# Tuning a nanobody against an Arthrobacter phosphatase

The target is a serine/threonine protein phosphatase from Arthrobacter, possibly just one domain of it. Every structure and binding outcome here comes from computation rather than measurement.

Target sequence: MVTPLPAQNTFDHLRSSDGEHVGYINLTQDGRFVPFDLLHRQRAEPMDLDEAENLLDELGLRMFTEDWWLIRDGQQEKVLICEIRRDSISVARAMPGTIAKSVDLTETIDLPLPTDRLVQTGQSA

Starting nanobody (VHH): DVQLQESGGGLVQAGGSLRLSCAASGSISDFLITGWWRQAPGKEREFVARILNNGRTYLADSVKGRFTISIDSAENTLALQMNRLKPEDTAVYYCFAVLRIRYWGQGTQVTVSS

This is the structural model for those sequences.
């Protein structure tokens, strides 16, 4: 089950080394911080600001270079991430025998964020 | 777009005090977090202090008991009162504010002579 980003007190986190948007941080009422990745997924329990920032900096964008699987009709189909927007993500089917970064853009699928239809290697629906 | 401008830096003898101010182009009371970082030559930047929109403050261990952070809503400024300054406090001090992203000021130099 996925939950949306909190609507209030959530801000973008830009990685300090290069300014890339690598996630979100929510300020809780008791003054702690909850890190969320670019797919709006909570990555840890509430923590200090520096810890949340470091977690997202280490996660960075490399999560999107890993294998991803789209859940469709109880089956998992390997996909590549094409584009990440604030409230949606575009994926495309990984073609057999093609180079990993090569995709057919005419077959992209847009999903709203958050979504439970995308899983990583070692996860199951 | 948020613009931040620091002031109040300068040269002070060890044991002295300085008060830094940060002016914001938007209402400072609307930010989730406002605060200060510093960077000494050849070192990584270092957290100094922050204040949250509920008034709760956090200070780095190295400055606890010596520095105080505050917001003056009437003047629309963030302030850092720095007491009992040490040569180790020498750095460029940057204010920051968080609304939808983190914004940075241009920095103000603080030099503490022994």
């Amino acid at each position: 089950m996925v939950t949306p980003l909190p609507a209030q007190n959530t801000f973008d986190h830009l990685r300090s080394s290069d300014g890339e948007h690598v996630g979100y941080i929510n300020l809780t009422q008791d003054g702690r911080f909850v890190p969320f990745d670019l797919l709006h997924r909570q990555r840890a329990e509430p923590m200090d600001l520096d810890e949340a920032e470091n977690l997202l900096d280490e996660l960075g964008l490399r999560m999107f270079t890993e294998d991803w699987w789209l859940i469709r009709d109880g089956q998992q189909e390997k996909v590549l991430i094409c584009e990440i927007r604030r409230d949606s993500i575009s994926v495309a089917r990984a073609m057999p025998g093609t180079i990993a970064k090569s995709v057919d853009l005419t077959e992209t699928i847009d999903l709203p964020l958050p979504t439970d239809r995308l899983v990583q290697t070692g996860q199951s629906a | 777009d948020v613009q931040l401008q620091e002031s109040g830096g300068g040269l002070v003898q060890a044991g002295g005090s300085l008060r830094l101010s940060c002016a914001a182009s938007g209402s400072i009371s609307d930010f989730l977090i406002t605060g200060w970082w510093r960077q000494a030559p050849g070192k990584e930047r270092e957290f100094v202090a922050r204040i949250l929109n509920n008034g709760r403050t956090y200070l780095a261990d190295s400055v606890k008991g010596r520095f105080t952070i505050s917001i003056d809503s009437a003047e629309n400024t963030l302030a850092l009162q720095m007491n009992r300054l040490k040569p180790e406090d020498t750095a460029v001090y940057y204010c920051f504010a968080v609304l939808r992203i983190r914004y940075w000021g241009q920095g103000t130099q603080v030099t503490v002579s022994s």

Residues are numbered sequentially along each chain, not by an antibody scheme.

The starting design sits against the target's strands and neighboring loops. In CDR1, L32 rests on target N9, and I33 on target F11 and F33. In CDR2, R50 lies against target F33, L52 meets target L27, and R56 hydrogen-bonds to the backbone of target D30. In CDR3, V98 touches target F11, R100 and I101 meet target D12, and R102 forms a salt bridge with target E53 on a helix.

Each design mutates the current lead, the best binder predicted so far, and is compared with it.

## 1. L32A

The binder receives L32A, and the predicted outcome is a decline in binding. Leucine packs against target N9, whereas alanine leaves only a methyl group to cover that surface. The lost packing may explain why the mutant finds no reliable pose. The starting design remains the lead.

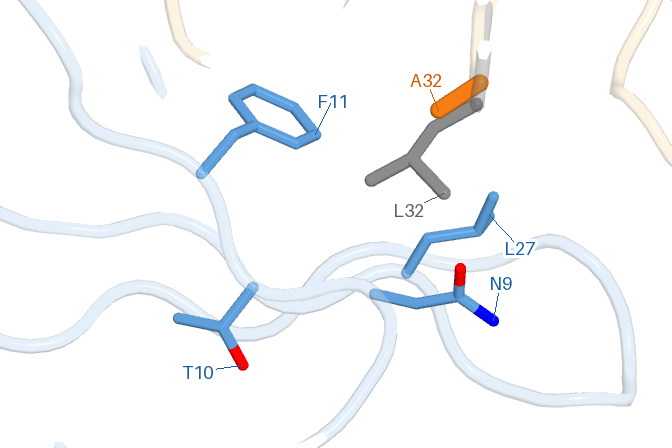
L32A near target N9, F11 and L27, with the old side chain gray, the new one orange and target residues blue. Here and below, any dashes link polar atoms that lie close in one sampled model; only those that persist from model to model count as bonds in the text.

## 2. R102V

With R102V, modelled binding appears diminished. Arginine reaches the carboxylate of target E53, while valine is short and uncharged and cannot form that salt bridge. No dependable pose emerges, suggesting that the charge pair helps hold CDR3 in place. The mutation is dropped.

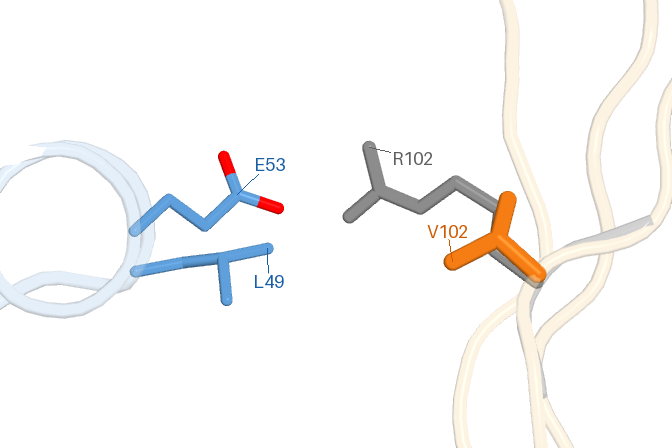
R102V laid onto the earlier pose, with target L49 and E53.

## 3. N54S and L99M

Our model estimates that N54S with L99M weakens binding. Binder N54 only grazes target Q29, and binder L99 only grazes target F11. Such light contacts do not explain why the pose becomes uncertain, and neither mutation can be blamed individually. Both are dropped.

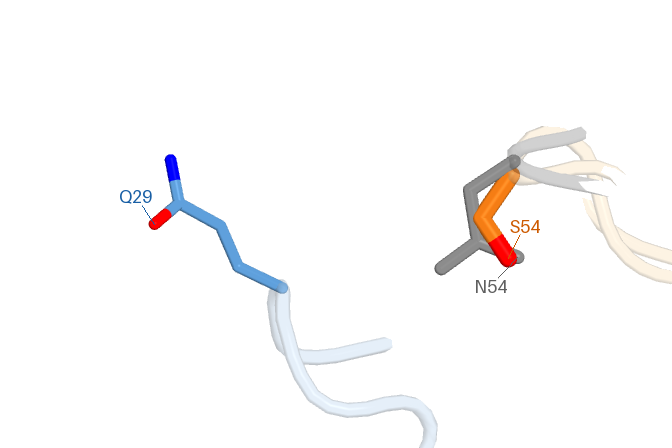
N54S laid onto the earlier pose, with target Q29.

## 4. Y58Q

The Y58Q substitution greatly enhances predicted affinity. In CDR2, tyrosine merely brushes target D30 and G31. Glutamine hydrogen-bonds to the G31 backbone, and nearby binder R56 gains packing against target D30. A flexible amide probably reaches this loop's backbone more easily than a rigid ring does. This design becomes the current lead.

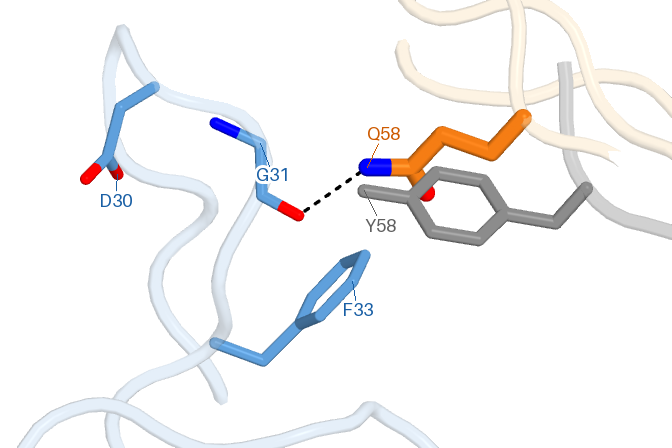
Y58Q with target D30, G31 and F33.

## 5. L32H, N53W and R100E

L32H, N53W and R100E are made together, and the predicted result is a steep decline. In the current lead, L32 packs against target N9 and F11, N53 hydrogen-bonds to target N9, and R100 forms a backbone-to-backbone hydrogen bond with target D12.

The mutant cannot be placed reliably. Histidine is more polar than leucine, tryptophan may crowd N9, and glutamate brings negative charge near D12. Any of these could contribute, and none is kept.

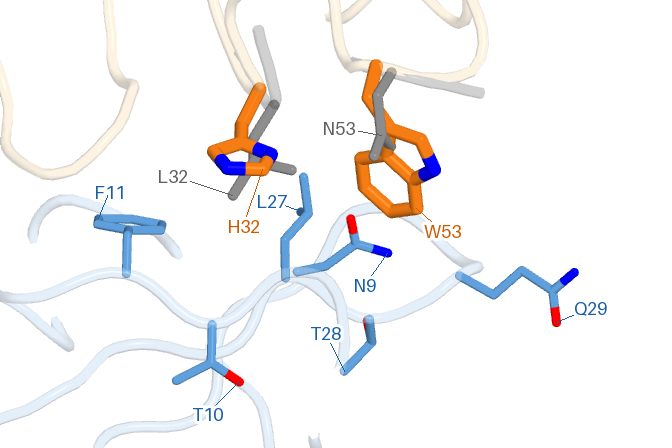
N53W and L32H with target N9, F11, L27 and Q29.

## 6. R50L, N53M and R102H

In the presence of R50L, N53M and R102H, computed binding appears much weaker. In the lead, R50 lies on target F33 and forms a salt bridge with target D48, N53 bonds to target N9, and R102 pairs with target E53. The replacements are poorly equipped for those polar roles, which plausibly accounts for the lack of a credible pose. Their separate effects are unknown, and the lead stands.

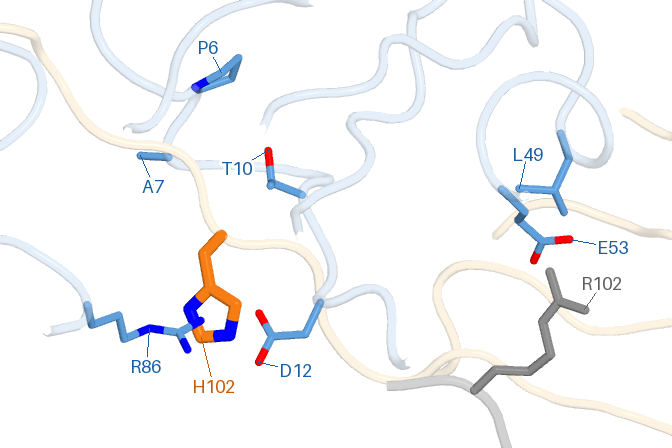
R102H laid onto the earlier pose, with target residues including D12, L49 and E53.

## 7. L52V and R102Y

The model estimates that L52V with R102Y sharply reduces binding. Binder L52 packs against target L27 and G31, but the shorter valine only skims target F33 and L49. Tyrosine gives up the salt bridge with target E53 and settles on D12 and L14.

The whole pose shifts. Binder framework residue W37 leaves target D50 for L14, S16 and G19, while binder I33 and R50 both lose target F33. The new contacts apparently do not repay the losses, so the pair is rejected.

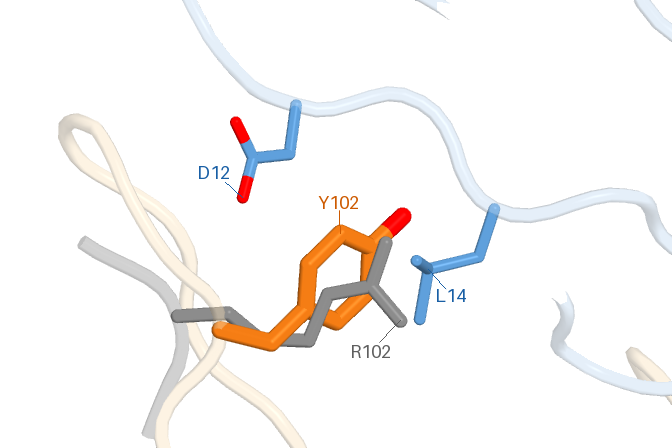
R102Y with target D12 and L14, showing the old binder laid onto the new pose.

## 8. R100P

R100P greatly reduces predicted affinity. Binder R100 hydrogen-bonds to target D12 through the backbones of both residues. Proline has no backbone NH and restricts the chain's shape, so it probably disrupts this pairing. The mutant has no trustworthy pose and is set aside.

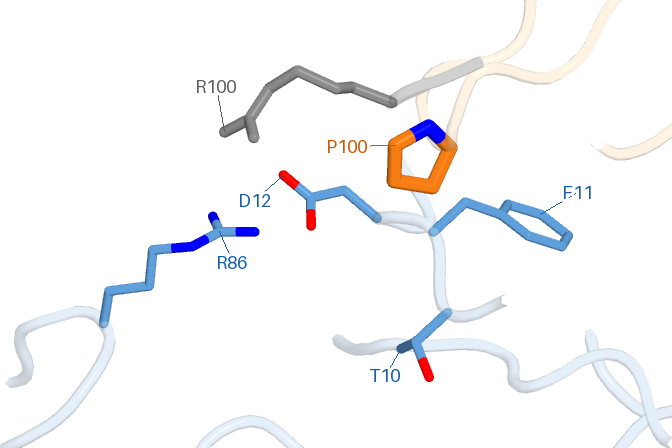
R100P laid onto the earlier pose, with target T10, F11, D12 and R86.

## 9. R100N and R102K

The binder receives R100N and R102K, and predicted binding improves. Asparagine retains the backbone hydrogen bond with target D12, and lysine retains the salt bridge with target E53. Neither contact requires arginine, then. The preserved contacts do not explain the gain or reveal which mutation supplies it. Both enter the current lead.

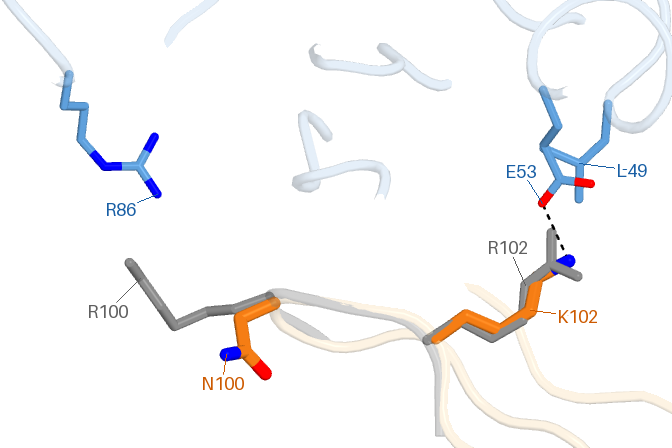
R100N and R102K with target L49, E53 and R86.

## 10. L32S, Q58A and L99F

With L32S, Q58A and L99F, modelled binding appears greatly diminished. Serine offers little to replace leucine's packing on target N9 and F11, and alanine lacks the amide that bonds to target G31. Phenylalanine adds bulk where L99 hardly meets target F11. No reliable pose remains to help separate these effects, and all are discarded.

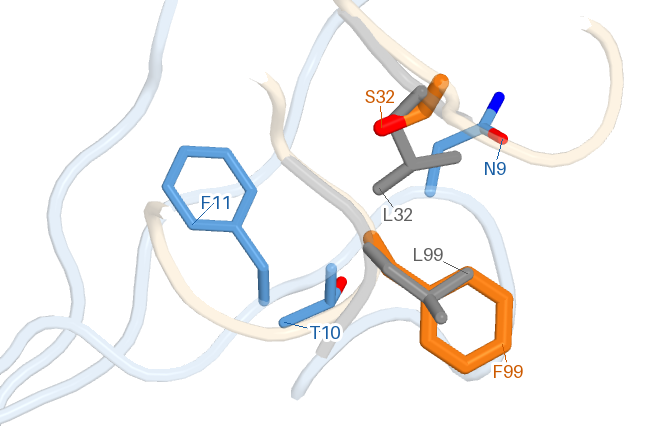
L32S and L99F laid onto the earlier pose, with target N9, T10 and F11.

## 11. V98I

Our model estimates that V98I leaves binding about the same. Both valine and isoleucine pack against target F11, and binder I33 picks up contact with target L27. The site seems to accommodate an extra carbon without rewarding it, so the lead is unchanged.

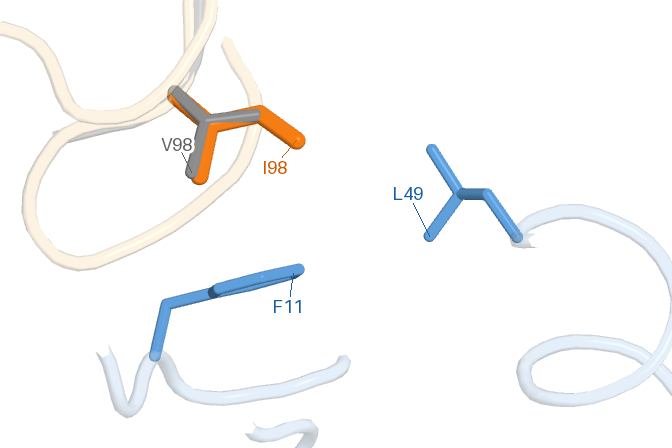
V98I with target F11 and L49.

## 12. F31L and V98I

The combination of F31L and V98I is roughly neutral for predicted affinity. Binder position 31 makes no lasting target contact as either residue, and position 98 stays on target F11. Binder L32 and I33 gain packing against target L27, a reminder that added contacts need not improve a prediction. The pair is not adopted.

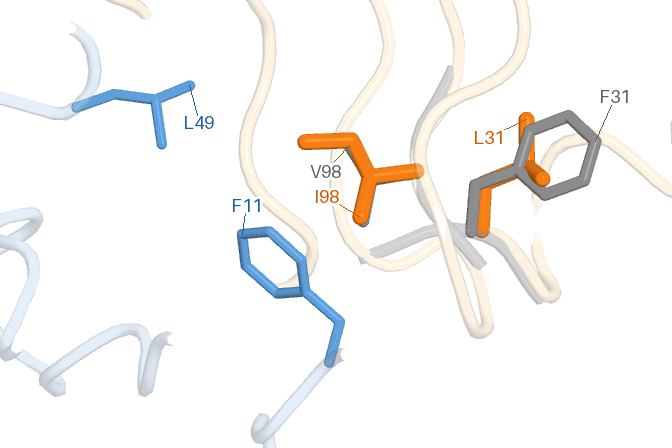
V98I and F31L with target F11 and L49.

## 13. S29D

S29D is introduced, and the predicted outcome is essentially no change. Neither serine nor aspartate at this CDR1 position contacts the target consistently, so the new charge probably has little to attract or repel. The current lead keeps serine.

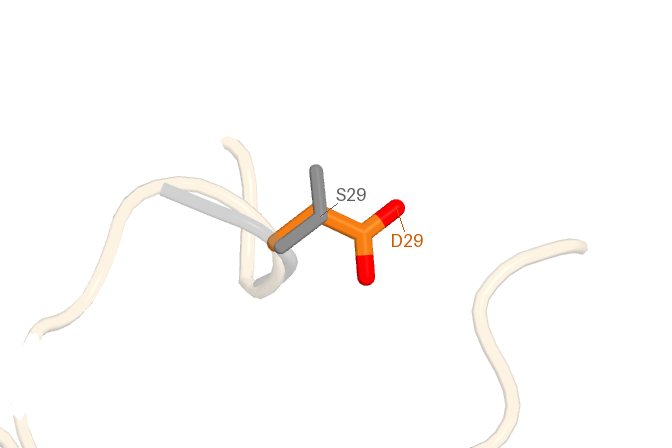
S29D, with no target residue close enough to draw.

## 14. I33V, T57E and V98I

In the presence of I33V, T57E and V98I, computed binding appears enhanced. Binder I33 touches target F11 and F33, while valine keeps only F33. Position 98 still packs on target F11, and position 57 has no persistent contact before or after.

V98I alone is neutral, so the gain presumably involves another mutation or the combination. A smaller residue at 33 might complement a larger one at 98, but the contacts do not establish this. All three join the current lead.

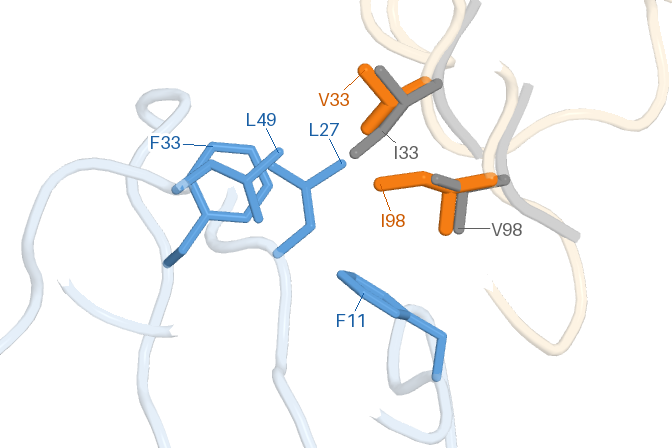
I33V and V98I with target F11, L27, F33 and L49.

## 15. L32N and R50S

The model estimates that L32N with R50S severely weakens binding. Asparagine puts a polar group where leucine covers target N9 and F11. Serine is too short to reproduce arginine's packing on target F33 and has no charge to pair with target D48. Either loss could underlie the uncertain pose, and neither mutation is kept.

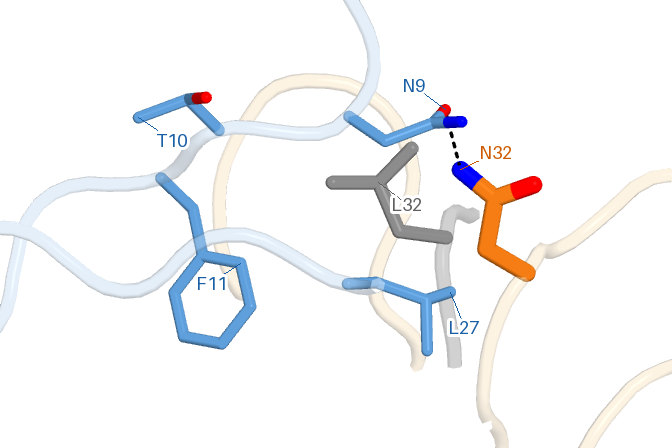
L32N with target N9, T10, F11 and L27.

## 16. F96I and L99I

The F96I and L99I substitutions are about neutral for predicted affinity. Binder position 96 has no steady target contact either way, and isoleucine at 99 grazes target F11 just as leucine does. Binder W37 gains packing on target L49 without an evident benefit. The lead stays as it is.

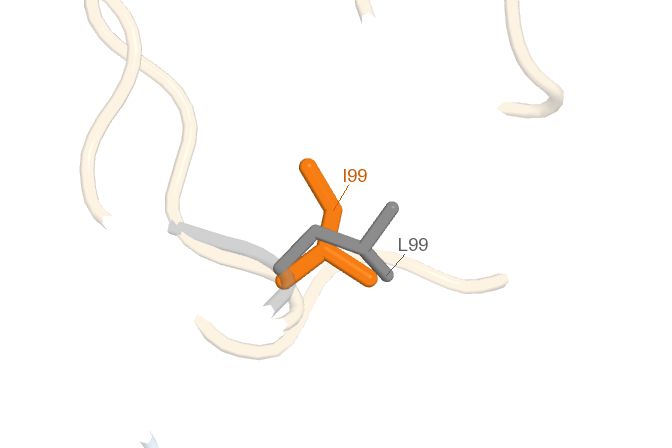
L99I, with no target residue close enough to draw.

## What the predictions favor

The best overall is design 14, carrying I33V, T57E, Y58Q, V98I, R100N and R102K. It is predicted to bind far better than the starting design, with moderate confidence in the modelled interface.

Final sequence: DVQLQESGGGLVQAGGSLRLSCAASGSISDFLVTGWWRQAPGKEREFVARILNNGREQLADSVKGRFTISIDSAENTLALQMNRLKPEDTAVYYCFAILNIKYWGQGTQVTVSS

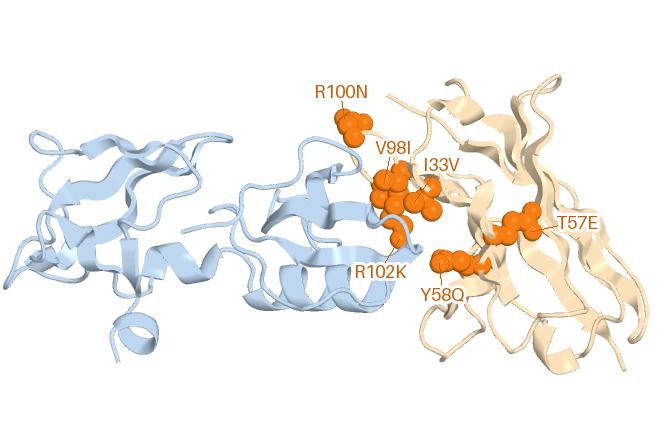
The final complex, with the target pale blue, the binder pale orange and side chains that differ from the start as orange spheres.

The predictions favor aliphatic side chains over the target's hydrophobic strands: L32 and valine or isoleucine at 98 on target F11, V33 on target F33, and L52 on target L27. Around that patch, amides suit the target's loops. Q58 bonds to the backbone of target G31 and gives the clearest single gain, while binder N53 and N54 bond to target N9 and Q29.

Long, positive side chains suit the acidic residues, with R50 facing target D48 and lysine or arginine at 102 facing target E53. Position 100 needs a backbone able to pair with target D12.

The changes to avoid are proline at 100, a small residue at 32 and loss of the charge at 102. Polar residues at 32 and replacements of R50, L52 or N53 also look unfavorable, although these appear only alongside other mutations.